Scientist: An arginine stands out on a strand of our target, a PqqD family protein from an unclassified Raineyella. How does the nanobody meet it?
Target: MTTTQPRRVTRVEPVDRLELDDGVLLLYDRTVIRLTDLGRAVVEMCEQPLTEAEIAERLAAEFGEPPEGGLLEATHRLVEDLLSGDVLRRAEGRR
Starting nanobody: QVQLQESGGGTVQPGGSLKLSCSAAPELAGLFVAMGWFRQAPGQEREFVAGIDLGIGTTYYADSVKGRFTISRDNAMNAVYLQMNSVKAEDTAVYYCAATALQRDPGDPEDYRYWGQGTQVTVSS

Co-folded model of the target and the binder:
């Protein structure tokens, strides 16, 4: 039984950013995107490709475990949101 | 599963008031940068009503509701509210709560990936 390699994501580099107390503004060519502090942290750590499990571990290290549980599910939702907003992209597979 | 839960819809007379509520499940605490309200009347496209930044609290309103509706938040309850005052017949619609982890344009429904089921508001004599 072959195992599927975990999908990795990496950030889409912004033209500039402005750090806020409660998040970040990312500047892209034609748009400004506002993110929470959780979103900021994901963008910062994804300078290199990471899996969702790696992202979740680093978020827990910086912010603590969510009191209601569901760290992986919350991480997955945040990553999918950032992918849909073109703040993250999936690491390319082979041709 | 239920991620955003709306309440408070109903029938109200013209000139009256109604308060809508929307809460996010506790496991979503801290995920969203913004929440908002959209509405859709029969035969119309869904339109922006109001939005709020969950961090600093900046509010946004469609021109058609400015001065009559107020959006607010309660971060302790993971909730946002829409106070509707001086309601008019044209406010009759299904009202939808929406949320997003990133925001470019508060008025664009494409910015929001989380939606409630909708609650009916009917303004009738």

Colleague: Numbering each chain sequentially, that is target Arg34, which forms a salt bridge with binder Asp53 and backbone hydrogen bonding with binder Gln103. CDR1 and CDR3 also reach a helix carrying target Arg77, Leu78 and Asp81. Every structure here, and every verdict on binding, comes from computation rather than measurement.

Scientist: What does the candidate Gly30Pro + Glu110Arg do?

Colleague: It ranks better and becomes the baseline. CDR1 position 30 only grazes target Thr36 and Leu38 either way, and CDR3 position 110 makes no lasting contact. Proline might stiffen the loop, but the contacts don't explain the gain.

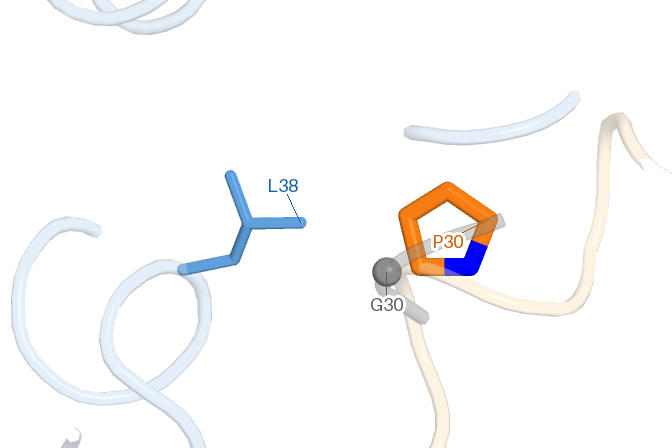
Gly30Pro near target Leu38, with the old side chain gray, the new one orange and target residues blue. In every panel, a dashed line is a polar contact in that particular model; only those that persist from model to model count as bonds in the text.

Scientist: And Arg104Ile, in CDR3?

Colleague: That scores far below the baseline. Arginine lies against target Ile33 and hydrogen-bonds to the backbone of target Gly85. Isoleucine touches target Thr31 and Ile33 but cannot make that side-chain bond, which may be the cost.

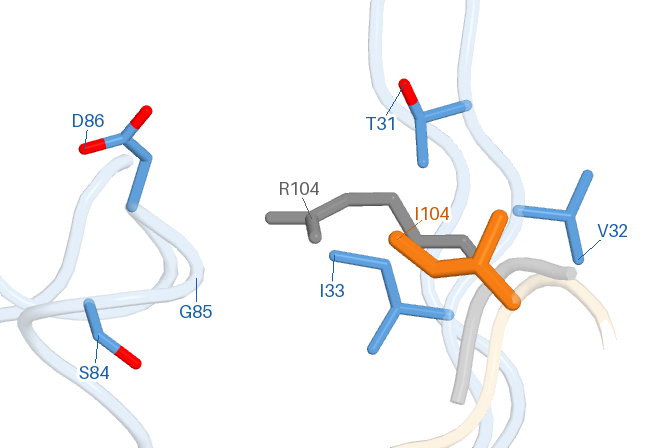
Arg104Ile with target Thr31, Ile33 and Gly85.

Scientist: How about Leu31Met + Arg104Tyr?

Colleague: It ranks far worse. In CDR1, methionine keeps leucine's contact with target Leu78 and adds target Arg77, but tyrosine loses hold of the target. I suspect position 104, though the mutations aren't separated.

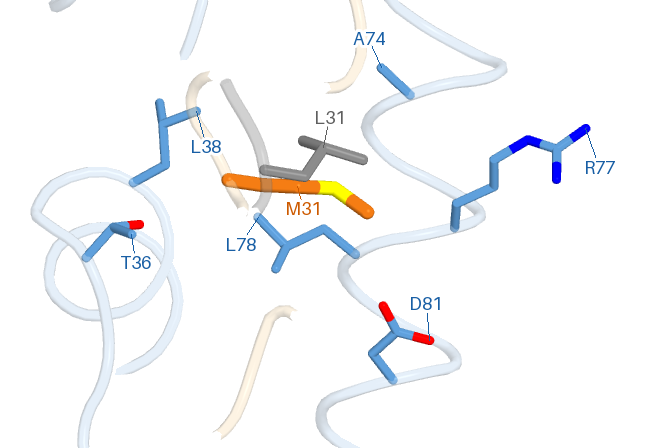
Leu31Met with target Arg77 and Leu78.

Scientist: What happens with Leu31Glu + Tyr114Trp?

Colleague: By the model, it is far less likely to bind, and its placement is uncertain. Glutamate would bring charge to the nonpolar target Leu78, while tryptophan lacks the hydroxyl that CDR3's Tyr114 can offer target Asp81. Either could hurt.

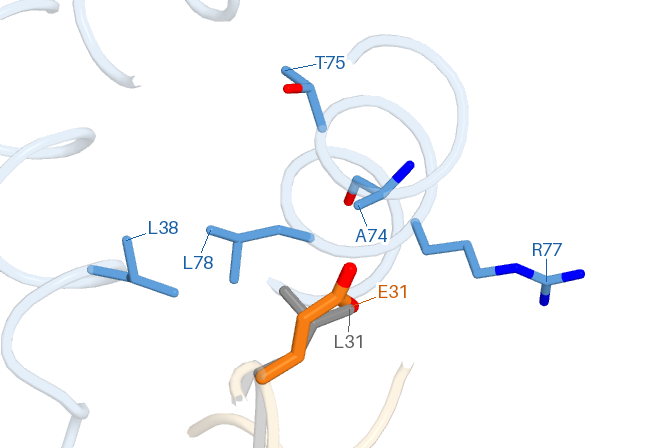
Leu31Glu laid onto the earlier pose, near target Arg77 and Leu78.

Scientist: Next, Val33Phe + Asp53Trp?

Colleague: This candidate scores far below the baseline, with no reliable pose. CDR1's Val33 nestles against target Arg34, Leu35 and Thr36, and CDR2's Asp53 pairs with that arginine. Large rings may crowd the spot, and the salt bridge becomes impossible.

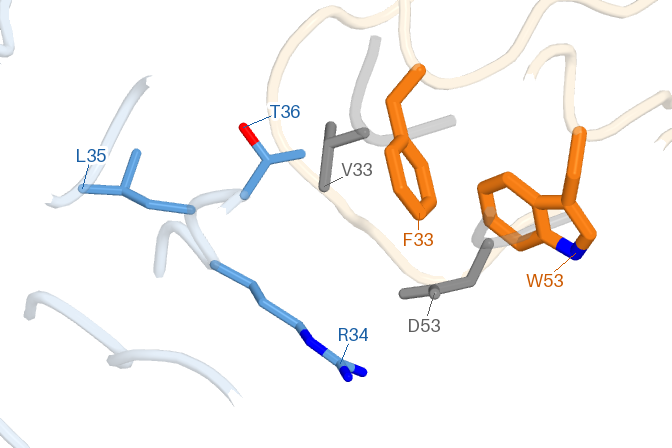
Val33Phe + Asp53Trp with target Arg34, Leu35 and Thr36.

Scientist: What of Val33Lys + Tyr114Lys?

Colleague: It is expected to reduce affinity sharply, and the model cannot settle on an arrangement. One lysine would put positive charge beside target Arg34. The other could in principle pair with target Asp81, but gives up tyrosine's ring.

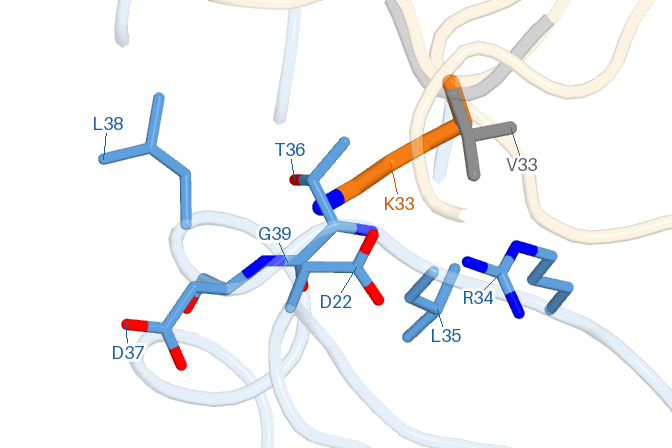
Val33Lys laid onto the earlier pose, near target Arg34, Leu35 and Thr36.

Scientist: And Leu31Asp + Arg104Tyr?

Colleague: The pair ranks far worse, without a trustworthy pose. Aspartate is a poor chemical match for target Leu78, and arginine's link to target Gly85 is removed, so there are plausible causes in both loops.

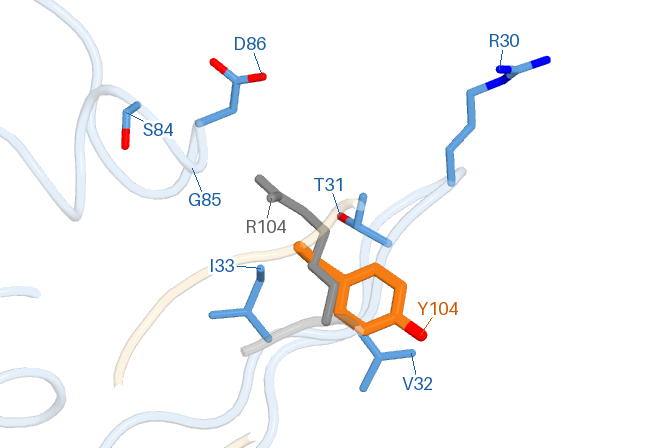
Arg104Tyr with target Thr31, Ile33 and Gly85.

Scientist: How does Pro26Glu + Ala101Leu fare?

Colleague: It scores far below the baseline and has no dependable placement. CDR1's Pro26 only brushes target Glu68, which glutamate might repel. CDR3's Ala101 sits against target Asp81, where leucine may be too bulky.

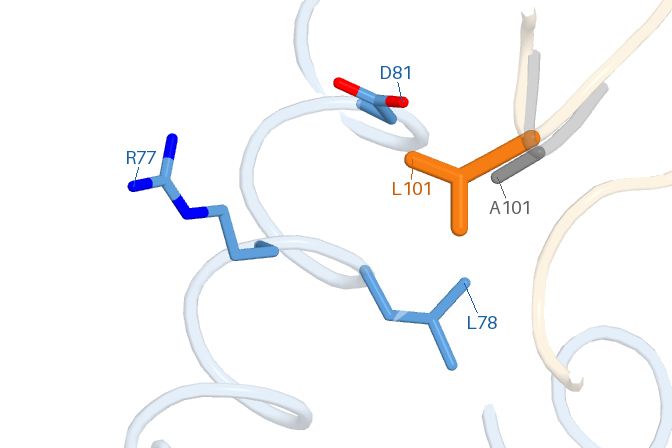
Ala101Leu with target Arg77, Leu78 and Asp81.

Scientist: What about Leu28Gln, in CDR1?

Colleague: That mutation alone ranks far worse. Leucine rests against target Arg77, whereas glutamine scarcely reaches it. Arginine has a hydrocarbon stem beneath its charged tip, which probably suits a nonpolar neighbour.

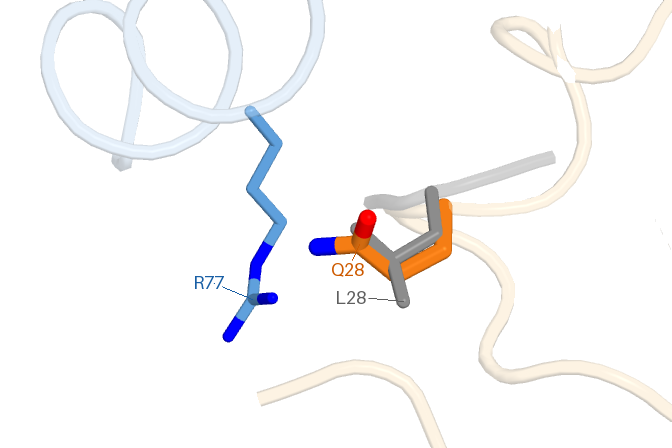
Leu28Gln beside target Arg77.

Scientist: And Gln103Leu, in CDR3?

Colleague: It is expected to enhance affinity, so it joins the baseline. The backbone hydrogen bond to target Arg34 survives, and leucine now also leans on that arginine. This added packing is the likely benefit.

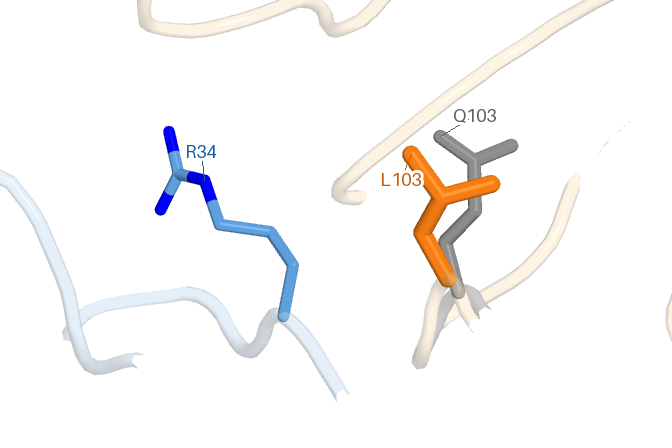
Gln103Leu beside target Arg34.

Scientist: What does Val33Asn do?

Colleague: The model finds it far less likely to bind and cannot place it confidently. Asparagine is close to valine in size but polar, suggesting that the patch at target Arg34, Leu35 and Thr36 needs nonpolar contact.

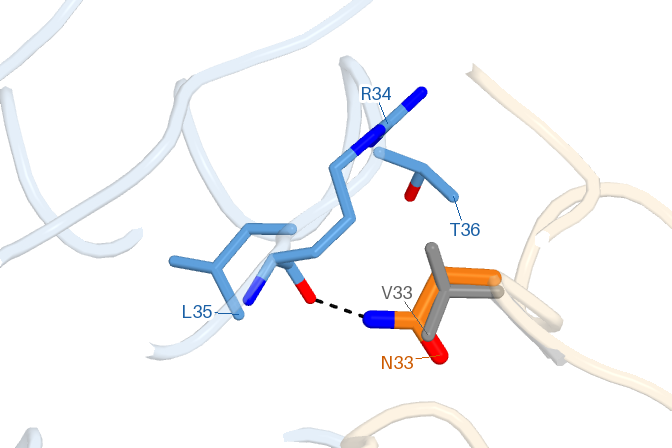
Val33Asn with target Arg34, Leu35 and Thr36.

Scientist: How about Leu28Trp + Leu103Gln?

Colleague: It scores far below the baseline. Tryptophan leaves target Arg77 for a patch including target Leu38, Leu59 and Leu71, and hydrogen-bonds to the backbone of target Gly64. Those new contacts don't rescue a candidate that also gives up Leu103's packing on target Arg34.

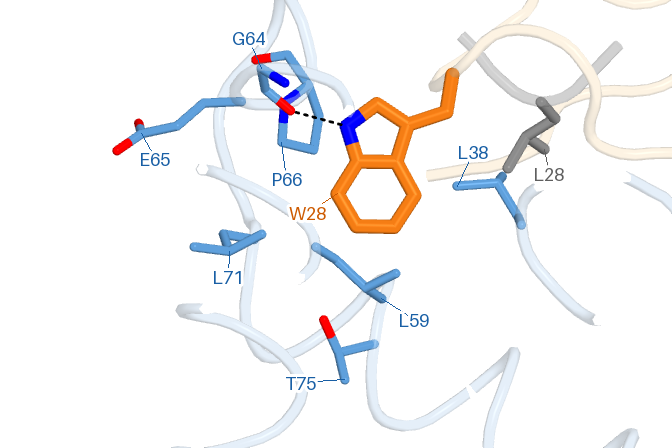
Leu28Trp, with the old binder laid onto the new pose, among target Leu38, Leu59, Gly64 and Leu71.

Scientist: And Leu28Glu?

Colleague: It ranks worse. Glutamate forms a salt bridge with target Arg77, but leucine's packing goes. An exposed ion pair competes with water and may not repay that loss.

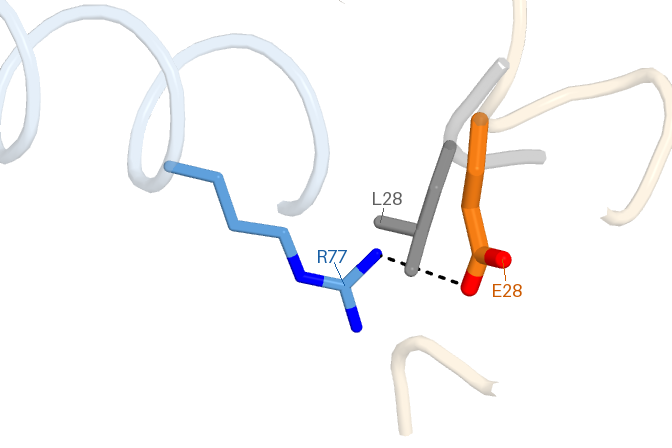
Leu28Glu beside target Arg77.

Scientist: What about Leu28Phe + Arg113Phe?

Colleague: This one is expected to reduce affinity. Phe28 still contacts target Arg77, and CDR3's Phe113 still lies against target Asp81 and Ser84. Arginine's salt bridge to that aspartate disappears, a plausible cause, though not an isolated one.

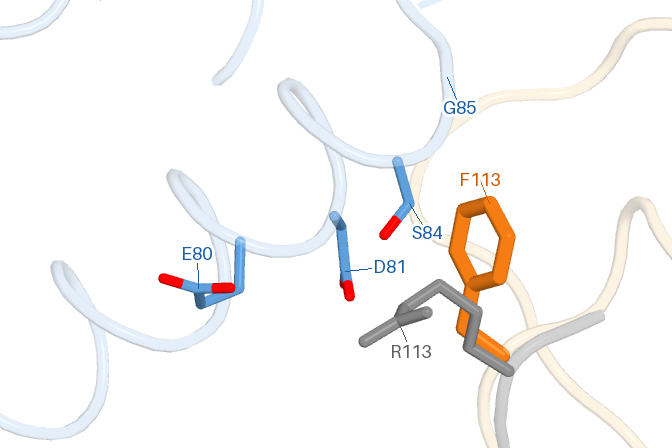
Arg113Phe with target Asp81 and Ser84.

Scientist: How does Glu27Tyr do, in CDR1?

Colleague: It ranks about level, so the baseline stays. Glutamate touches target Glu68, while tyrosine contacts and hydrogen-bonds to target Glu73 instead. The new bond brings no evident advantage.

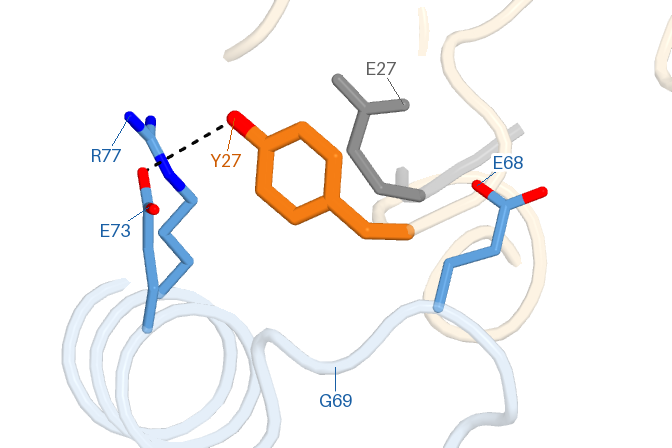
Glu27Tyr with target Glu68 and Glu73.

Scientist: And Asp53Lys + Leu103Ile?

Colleague: By the model it is far less likely to bind, with no convincing pose. Both positions meet target Arg34. Lysine would turn a salt bridge into repulsion, and isoleucine's branching might disturb the neighbouring backbone bond.

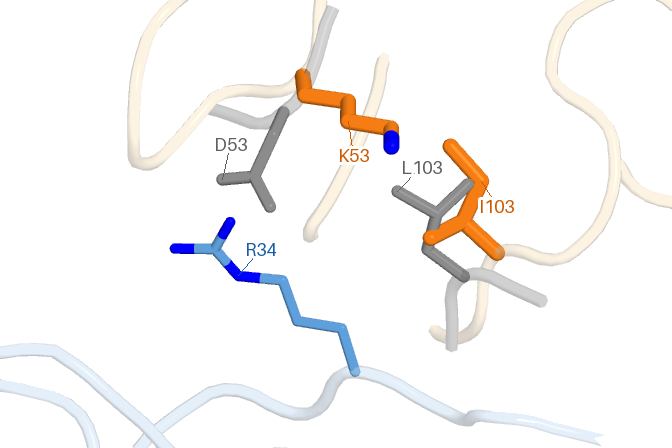
Asp53Lys + Leu103Ile around target Arg34.

Scientist: What happens with Ala101Asp + Tyr114Gln?

Colleague: It ranks far worse. Aspartate adds contact with target Leu78 but puts negative charge beside target Asp81, and glutamine loses tyrosine's hold on that residue. Binder Arg104 also loses its bond to target Gly85. Any of these may contribute.

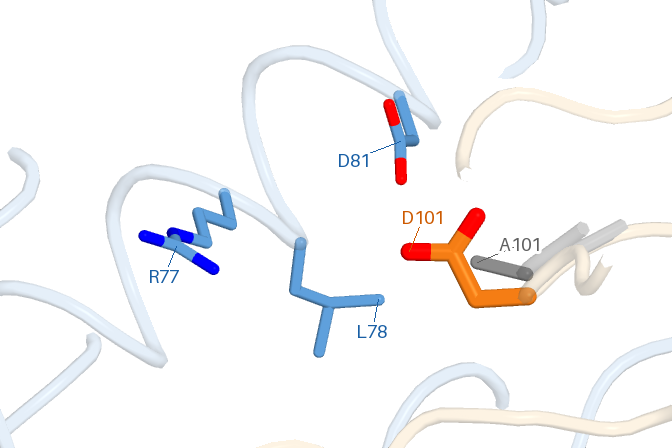
Ala101Asp with target Leu78 and Asp81.

Scientist: And Leu31Ile + Ile56Leu?

Colleague: That scores above the baseline and is kept. In this baseline Leu31 contacts target Arg77, and isoleucine reaches target Leu78 as well. In CDR2, Ile56 only skims target Asp22 and Arg34, whereas leucine settles against the arginine. Closer packing at either position could explain the gain.

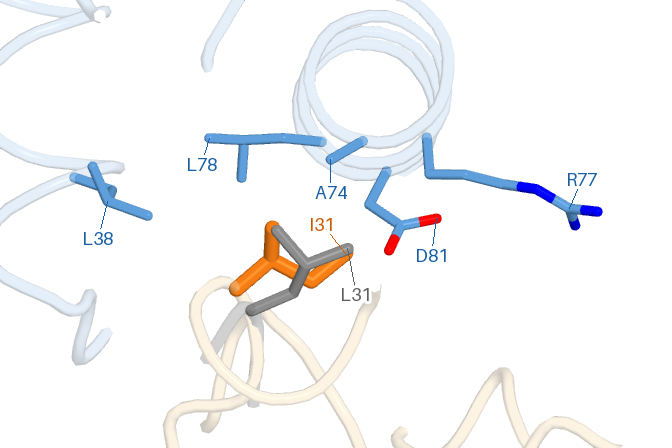
Leu31Ile with target Arg77 and Leu78.

Scientist: Which design comes out best overall?

Colleague: The one carrying Gly30Pro + Leu31Ile + Ile56Leu + Gln103Leu + Glu110Arg. It ranks far better than the start, and its predicted interface is confident.
Final nanobody: QVQLQESGGGTVQPGGSLKLSCSAAPELAPIFVAMGWFRQAPGQEREFVAGIDLGLGTTYYADSVKGRFTISRDNAMNAVYLQMNSVKAEDTAVYYCAATALLRDPGDPRDYRYWGQGTQVTVSS

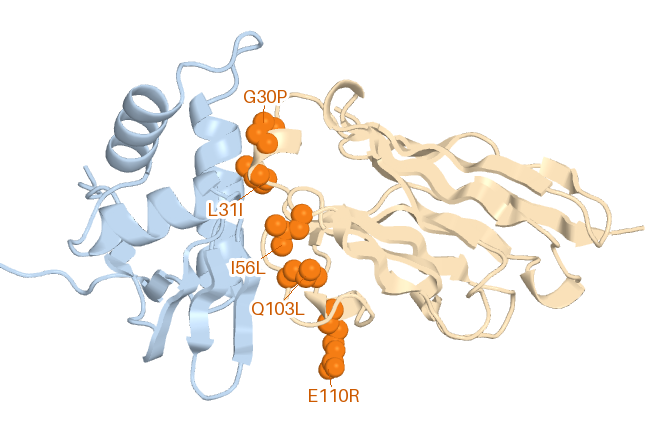
The whole final complex, with the target pale blue, the binder pale orange and side chains that differ from the start as orange spheres.

Scientist: So what does this target want from a binder?

Colleague: The predictions favor nonpolar packing around its arginines, together with a few polar anchors. Target Arg34 takes a salt bridge from binder Asp53, packing from Val33, Leu56 and Leu103, and a backbone bond from position 103. Target Arg77 suits binder Leu28 and Ile31, the latter also covering target Leu78. Target Asp81 is held by binder Arg113 and Tyr114, with small Ala101 alongside.

Binder Leu102, never varied, contacts a nonpolar patch including target Ile33, Leu35 and Leu82. Arginine remains preferred at binder position 104, although the final model shows it against target Thr31 and Ile33 without the Gly85 bond.

The predictions disfavor polar replacements at binder positions 28 and 33. With less certainty, since those mutations came in pairs, they also argue against acids at 31, bulk at 33 or 101, like charges beside target Arg34 or Asp81, and removing the anchors at binder positions 53, 113 and 114.